User: The target is CRISPR type III-B/RAMP module-associated protein Cmr5, from Eubacteriales.

Target sequence: MLTSNDEKIRFIHEYFSKHIKNKEKFKYVEDIPFMIRNNGLFNTLMYLRDKGKEESIFVMFSNYYEIISQSDNLLIDIFNMHKELNRDYLIYTHEFYEFACQLKIYFRTI

Starting binder: SEKEKKREEKKKELMEIVEGMTDKERKEVFAFFKSPKDSPGLSDDQIKALLSQFMAKKLGKDDDELDEILEYLTIEDIEEILQ

Computed backbone of the complex, before any changes:
């Protein structure tokens, strides 16, 4: 796990203090941990991109990825890791699963 | 038909983008295009989304514009234009 759950929670609170909380773009949040577990990170990211590229879960994931990896190219990086059977794919899959769990909790408490 | 007219319009738009690329950029984009195209289990729409994301980043362009262009094109159209 690249960041602690406290760091993930802090990122989520800070993100929504600076960005408009678009509830329609975040209505899928309850399903994301399940999707990552059952369909994998890459397929989940493709789904999220399809649901919106502005004020969306995909954008939030991209911003989080940029902080933890120093890359602004989330989808392509994950595609390449997945295709090449790179062990980093498993690390990021776990990271985004935990991040999605914290995001799900965040939306339950507000 | 309106659909075929739109397809030809978008082919022209993609060709203009490709003509504006350096030789290095063209080689990198085509090499990337072949990767998702040859990957089992990817739909045409998924291949287009990956290509759109890669080209937008590589060229400093808006990926919404590229998504719209690629939406109307077949994988075969795209391959002919990129190679």

Reply: All structures and binding effects here are predicted, not measured.

User: Is a candidate with S to Q at positions 39 and 52 and K to S at 57 predicted to bind better?

Reply: No, far worse. Both glutamines add contacts, but S57 trades a salt bridge with target D72 for a hydrogen bond to neighboring N73. Binder D63 also loses its salt bridges, and binder L50 leaves target M46. These losses may outweigh the gains.

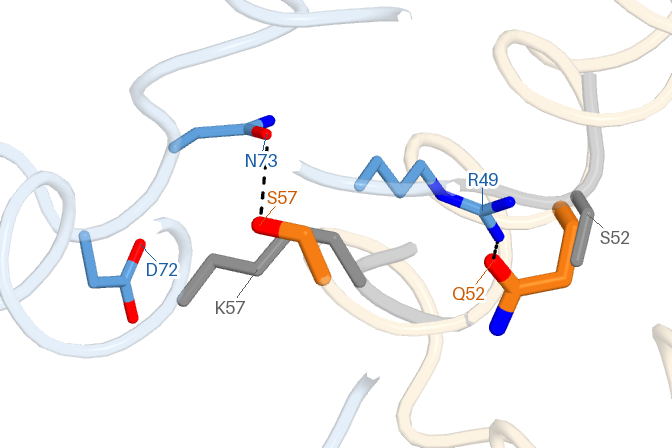
Positions 57 (K to S) and 52 (S to Q) with target R49, D72 and N73; old side chains are gray, new ones orange and target residues blue. Each close-up shows one of several predicted models, with close polar atoms joined by dashes; a bond that most other predictions lack is treated as absent in the text.

User: Would L to I at position 42 and Q to A at 53 make binding worse or better?

Reply: Much worse, with no reliable binding mode predicted. Binder L42 rests against target F42, while Q53 hydrogen-bonds to target R49 and touches L75 and I76. Alanine is probably too short for that role, and isoleucine's branching may fit poorly.

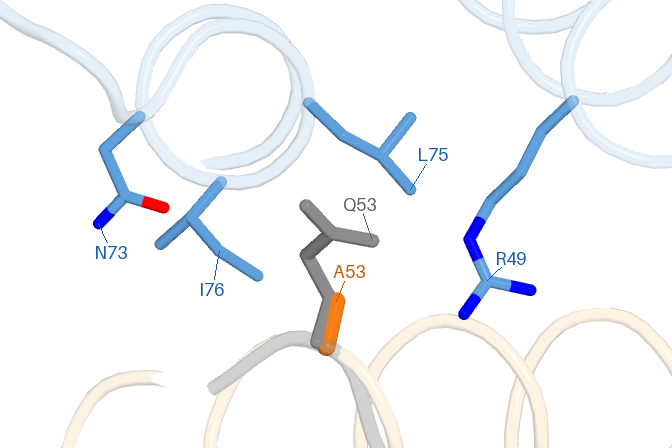
Q to A at 53, with target R49, N73, L75 and I76.

User: Are L to G at position 42, L to E at 50, Q to K at 53 and D to E at 63 tolerated?

Reply: No, predicted affinity falls sharply and the placement becomes uncertain. Binder L50 sits among the target's hydrophobic F42, M46, L75 and F79, where burying a charge should be costly. The new lysine may also repel target R49.

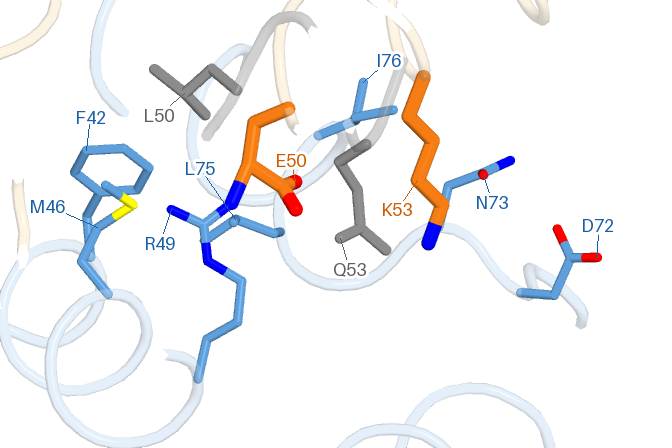
L to E at 50 and Q to K at 53, with target F42, M46, R49, D72, N73, L75 and I76.

User: Do S to M at position 39, L to F at 50, D to Q at 63 and D to P at 64 weaken binding?

Reply: Yes, greatly, in a prediction with no dependable complex. Phenylalanine may crowd leucine's site, proline may disturb the binder's fourth helix, and both aspartates that pair with target K53 are gone.

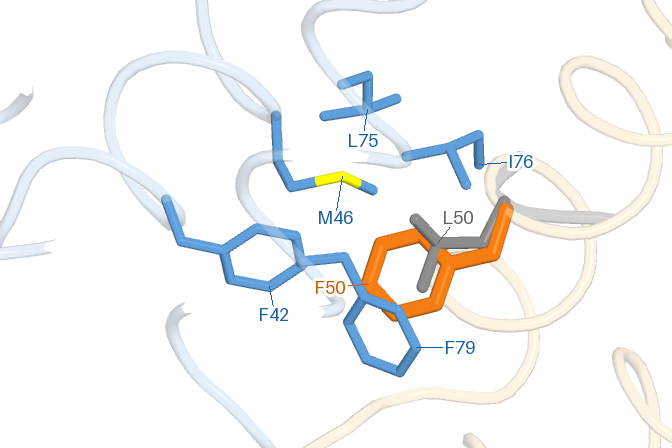
L to F at 50, overlaid on the earlier pose, with target F42, M46, L75, I76 and F79.

User: Does a candidate with A to V at position 49, L to N at 50 and F to Y at 54 come out ahead?

Reply: No, it is predicted far worse, without a clear docking position. Asparagine brings a polar group to the hydrophobic patch, and tyrosine adds a hydroxyl to the ring that lies against target I76. Either could hurt.

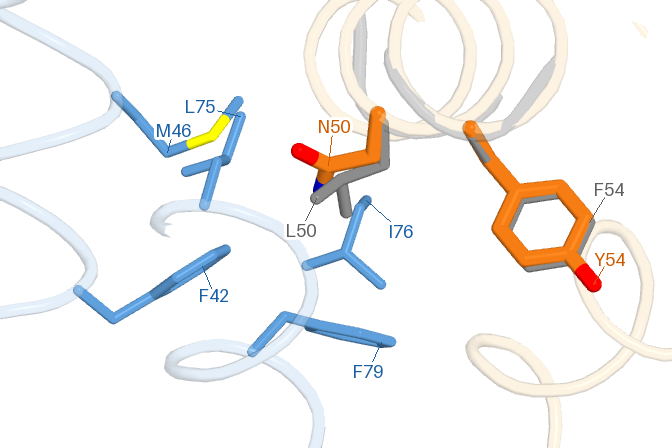
L to N at 50 and F to Y at 54, overlaid on the earlier pose, with target F42, M46, L75, I76 and F79.

User: What would A to I at position 49 and K to N at 57 do to binding?

Reply: Improve it, by prediction. Where alanine only grazes target M46 and R49, isoleucine packs against both, plausibly filling spare room. N57 replaces the salt bridge to target D72 with a hydrogen bond and also touches N73. Credit cannot be divided, but both mutations carry forward in the best design so far.

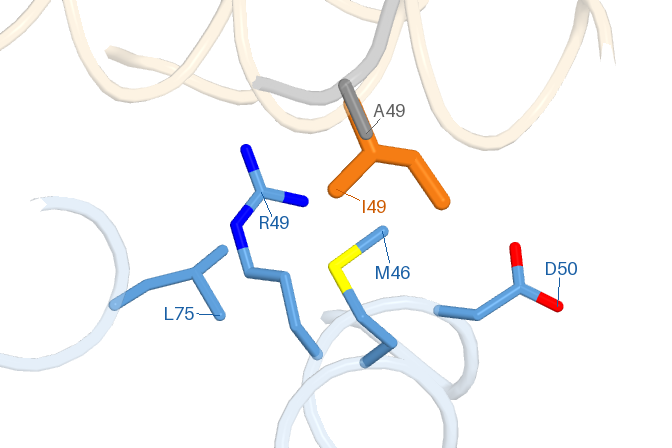
A to I at 49, with target M46, R49, D50 and L75.

User: Does affinity survive P to A at position 36, Q to D at 53 and D to V at 63?

Reply: Yes, predicted affinity even improves, and all three are kept. Binder D53 turns a hydrogen bond with target R49 into a salt bridge while still touching L75 and I76. That may offset V63 giving up salt bridges to target R49 and K53. A36 largely leaves target F79, which binder S39 now contacts.

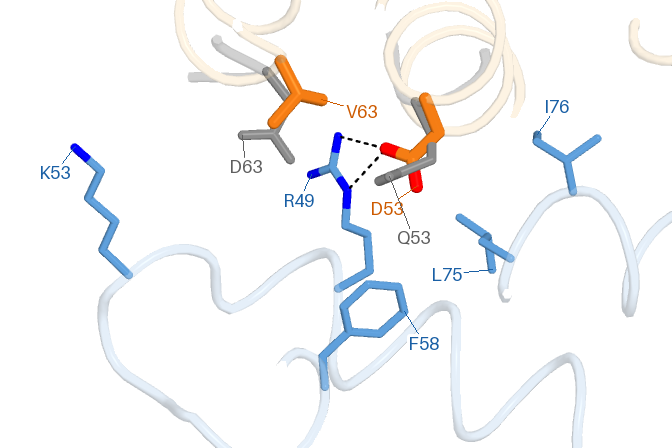
Q to D at 53 and D to V at 63, with target R49, K53, F58, L75 and I76.

User: Might A to R at position 36, L to W at 42 and D to M at 53 make a weaker binder?

Reply: Yes, it is predicted much weaker than the best design so far, with no settled pose. Methionine cannot form the salt bridge to target R49, and tryptophan may be too bulky beside target F42.

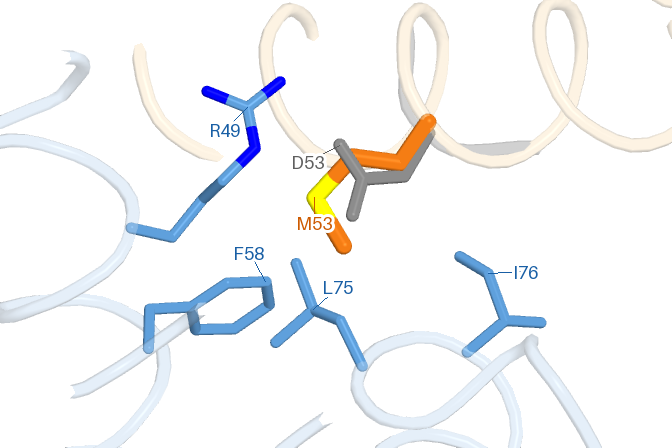
D to M at 53, overlaid on the earlier pose, with target R49, F58, L75 and I76.

User: Is the candidate with R to K at position 7, S to N at 39, N to K at 57 and D to R at 67 better?

Reply: No, it is predicted worse. K57 regains its salt bridge with target D72, but R67 swaps one with target R49 for a nearby like charge, a plausible cost. N39 loosens contact with target F79, and position 7 has no steady contact either way.

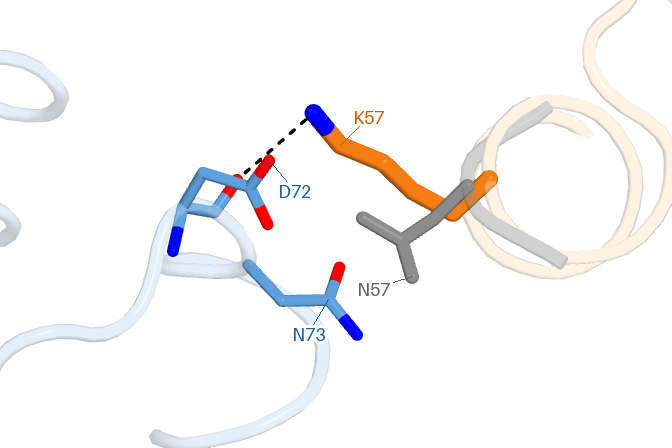
N to K at 57, with target D72 and N73.

User: Would K to R at position 3, S to Q at 35, K to V at 37 and D to N at 45 hurt or help?

Reply: They are predicted to help, and all four join the best design so far. N45 gains a hydrogen bond to target D50, which aspartate would tend to repel. Q35 packs against target K83, where serine makes a hydrogen bond. Positions 3 and 37 make no lasting target contact, so contacts cannot explain any effect of theirs.

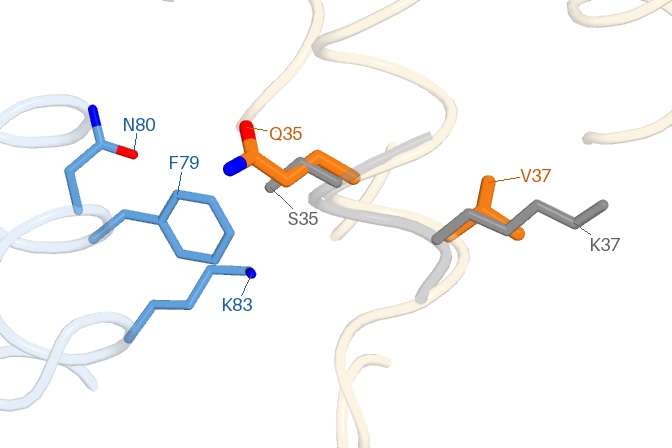
S to Q at 35 and K to V at 37, with target F79, N80 and K83.

User: Are N to S at position 45, L to I at 50, S to T at 52 and N to D at 57 tolerated?

Reply: No, much predicted affinity is lost. I50 keeps leucine's partners, so the likelier causes are S45 losing the hydrogen bond to target D50 and D57 placing a negative charge beside target D72.

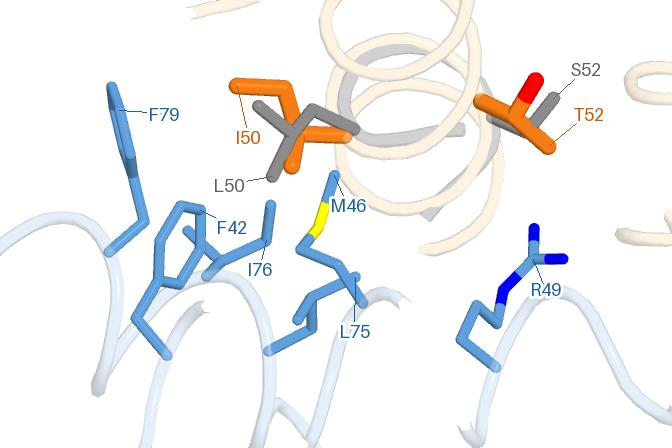
L to I at 50 and S to T at 52, with target F42, M46, R49, L75, I76 and F79.

User: Is binding weaker with F to N at position 32, L to P at 42, F to W at 54 and N to R at 57?

Reply: Yes, the prediction is far weaker, with no trustworthy arrangement. Three hydrophobic contacts change at once, including binder F32, whose ring covers target I76 and F79. Small, polar asparagine is unlikely to replace it.

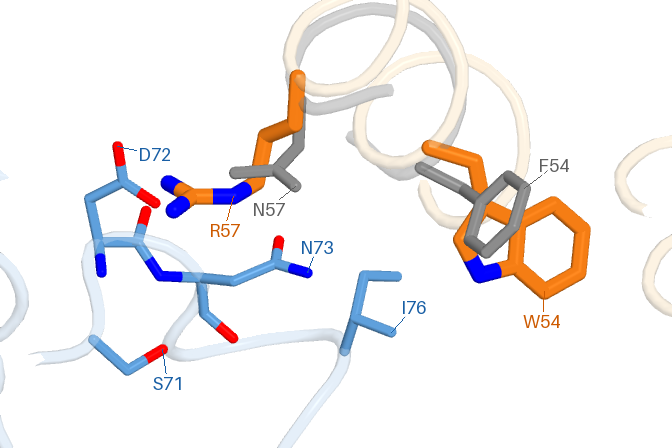
N to R at 57 and F to W at 54, overlaid on the earlier pose, with target S71, D72, N73 and I76.

User: Do A to S at position 36, L to A at 50 and D to N at 67 give a better candidate?

Reply: No, a far worse one is predicted, its placement unresolved. Alanine probably leaves a gap in the hydrophobic patch, and neutral N67 cannot keep the salt bridge to target R49.

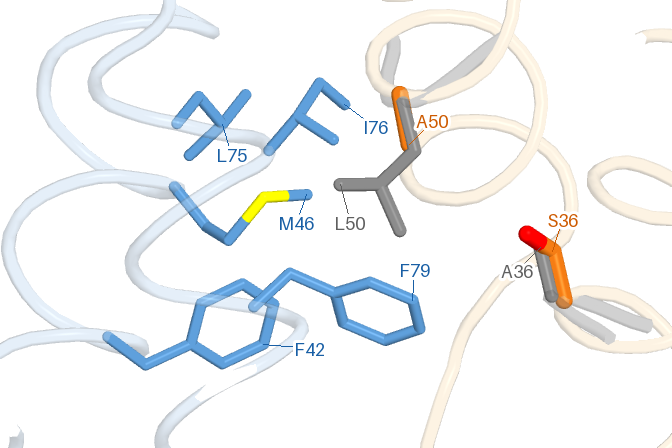
L to A at 50 and A to S at 36, overlaid on the earlier pose, with target F42, M46, L75, I76 and F79.

User: Which way would Q to V at position 46 and L to G at 50 move binding?

Reply: Sharply down, with no convincing complex predicted. Binder Q46 and L50 both lean on target M46. Glycine removes the leucine side chain entirely and, like valine, may destabilize this helix.

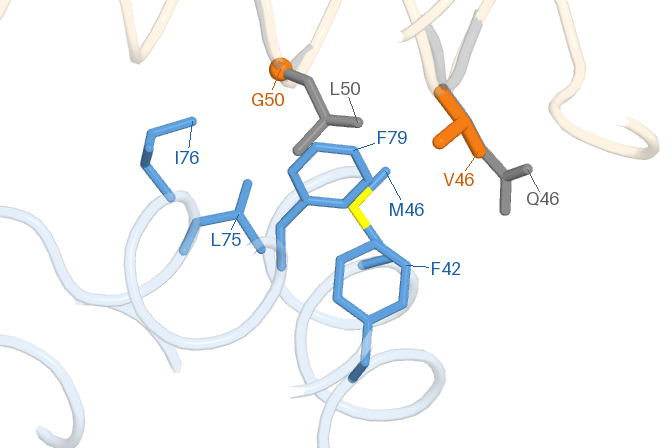
L to G at 50 and Q to V at 46, overlaid on the earlier pose, with target F42, M46, L75, I76 and F79.

User: Can the binder take A to I at position 36, N to D at 45 and L to F at 50 without losing affinity?

Reply: No, the predicted loss is large and the pose doubtful. Aspartate may repel target D50, and phenylalanine again may be oversized for the patch.

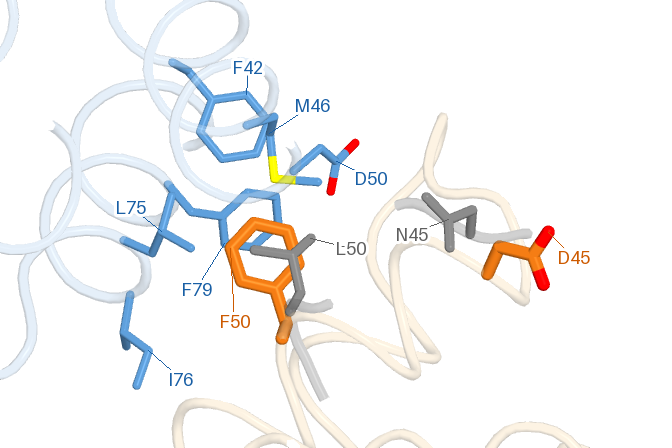
L to F at 50 and N to D at 45, with target F42, M46, D50, L75, I76 and F79.

User: Do Q to S at position 46, D to A at 53 and N to H at 57 weaken the binder?

Reply: Yes, greatly, according to the prediction. H57 keeps asparagine's contacts, which points toward the shortened side chains: A53 loses target R49 and L75, and S46 scarcely reaches target M46. Binder N45 also loses its hydrogen bond.

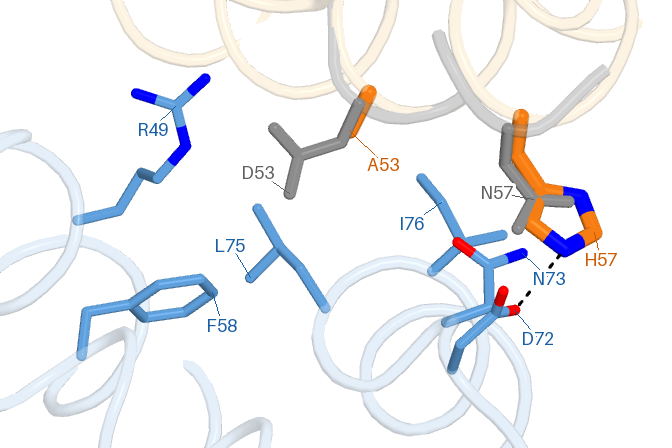
D to A at 53 and N to H at 57, with target R49, F58, D72, N73, L75 and I76.

User: Is the candidate with A to N at position 36 and D to N at 53 the better binder?

Reply: No, it is predicted far worse. N53 still touches target L75 and I76 but loses the salt bridge to R49, suggesting that the charge matters. N36 may contribute too: it meets target F79, while binder F32, S39 and L42 each lose a contact.

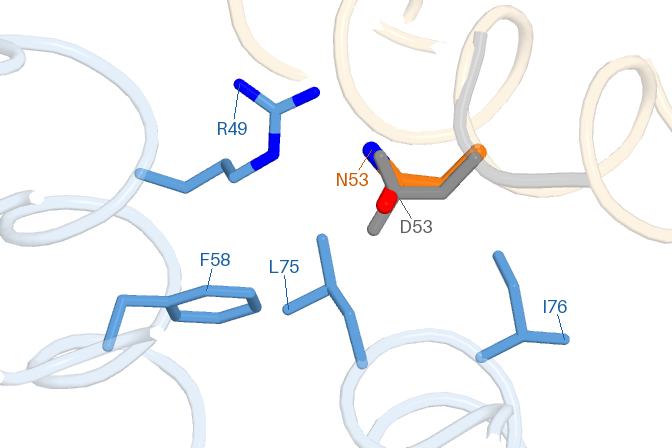
D to N at 53, with target R49, F58, L75 and I76.

User: Which design is best overall, and what does this target want?

Reply: The tenth candidate, which combines the three retained sets of mutations, is predicted to bind far better than the start, with a confidently modelled interface.

Final sequence: SEREKKREEKKKELMEIVEGMTDKERKEVFAFFKQAVDSPGLSDNQIKILLSDFMANKLGKDVDELDEILEYLTIEDIEEILQ

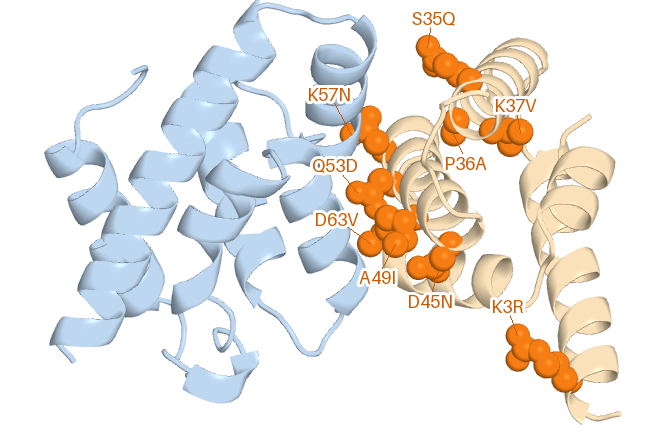
The final complex, with the target pale blue, the binder pale orange and side chains that differ from the start as orange spheres.

No mutation appears alone, so individual preferences are inferences. The predictions favor hydrophobic cover for target F42, M46, L75, I76 and F79, with binder L50 at the center and F32, L42, I49 and F54 around it, supported by Q46. At the edges, they favor acidic binder residues at 53 and 67 for target R49, and neutral hydrogen-bonding asparagines at 45 and 57 for target D50 and D72.

They argue against shrinking, enlarging or adding polarity to the binder's leucines at 42 and 50, removing the negative charges facing target R49, and placing acids beside target D50 or D72.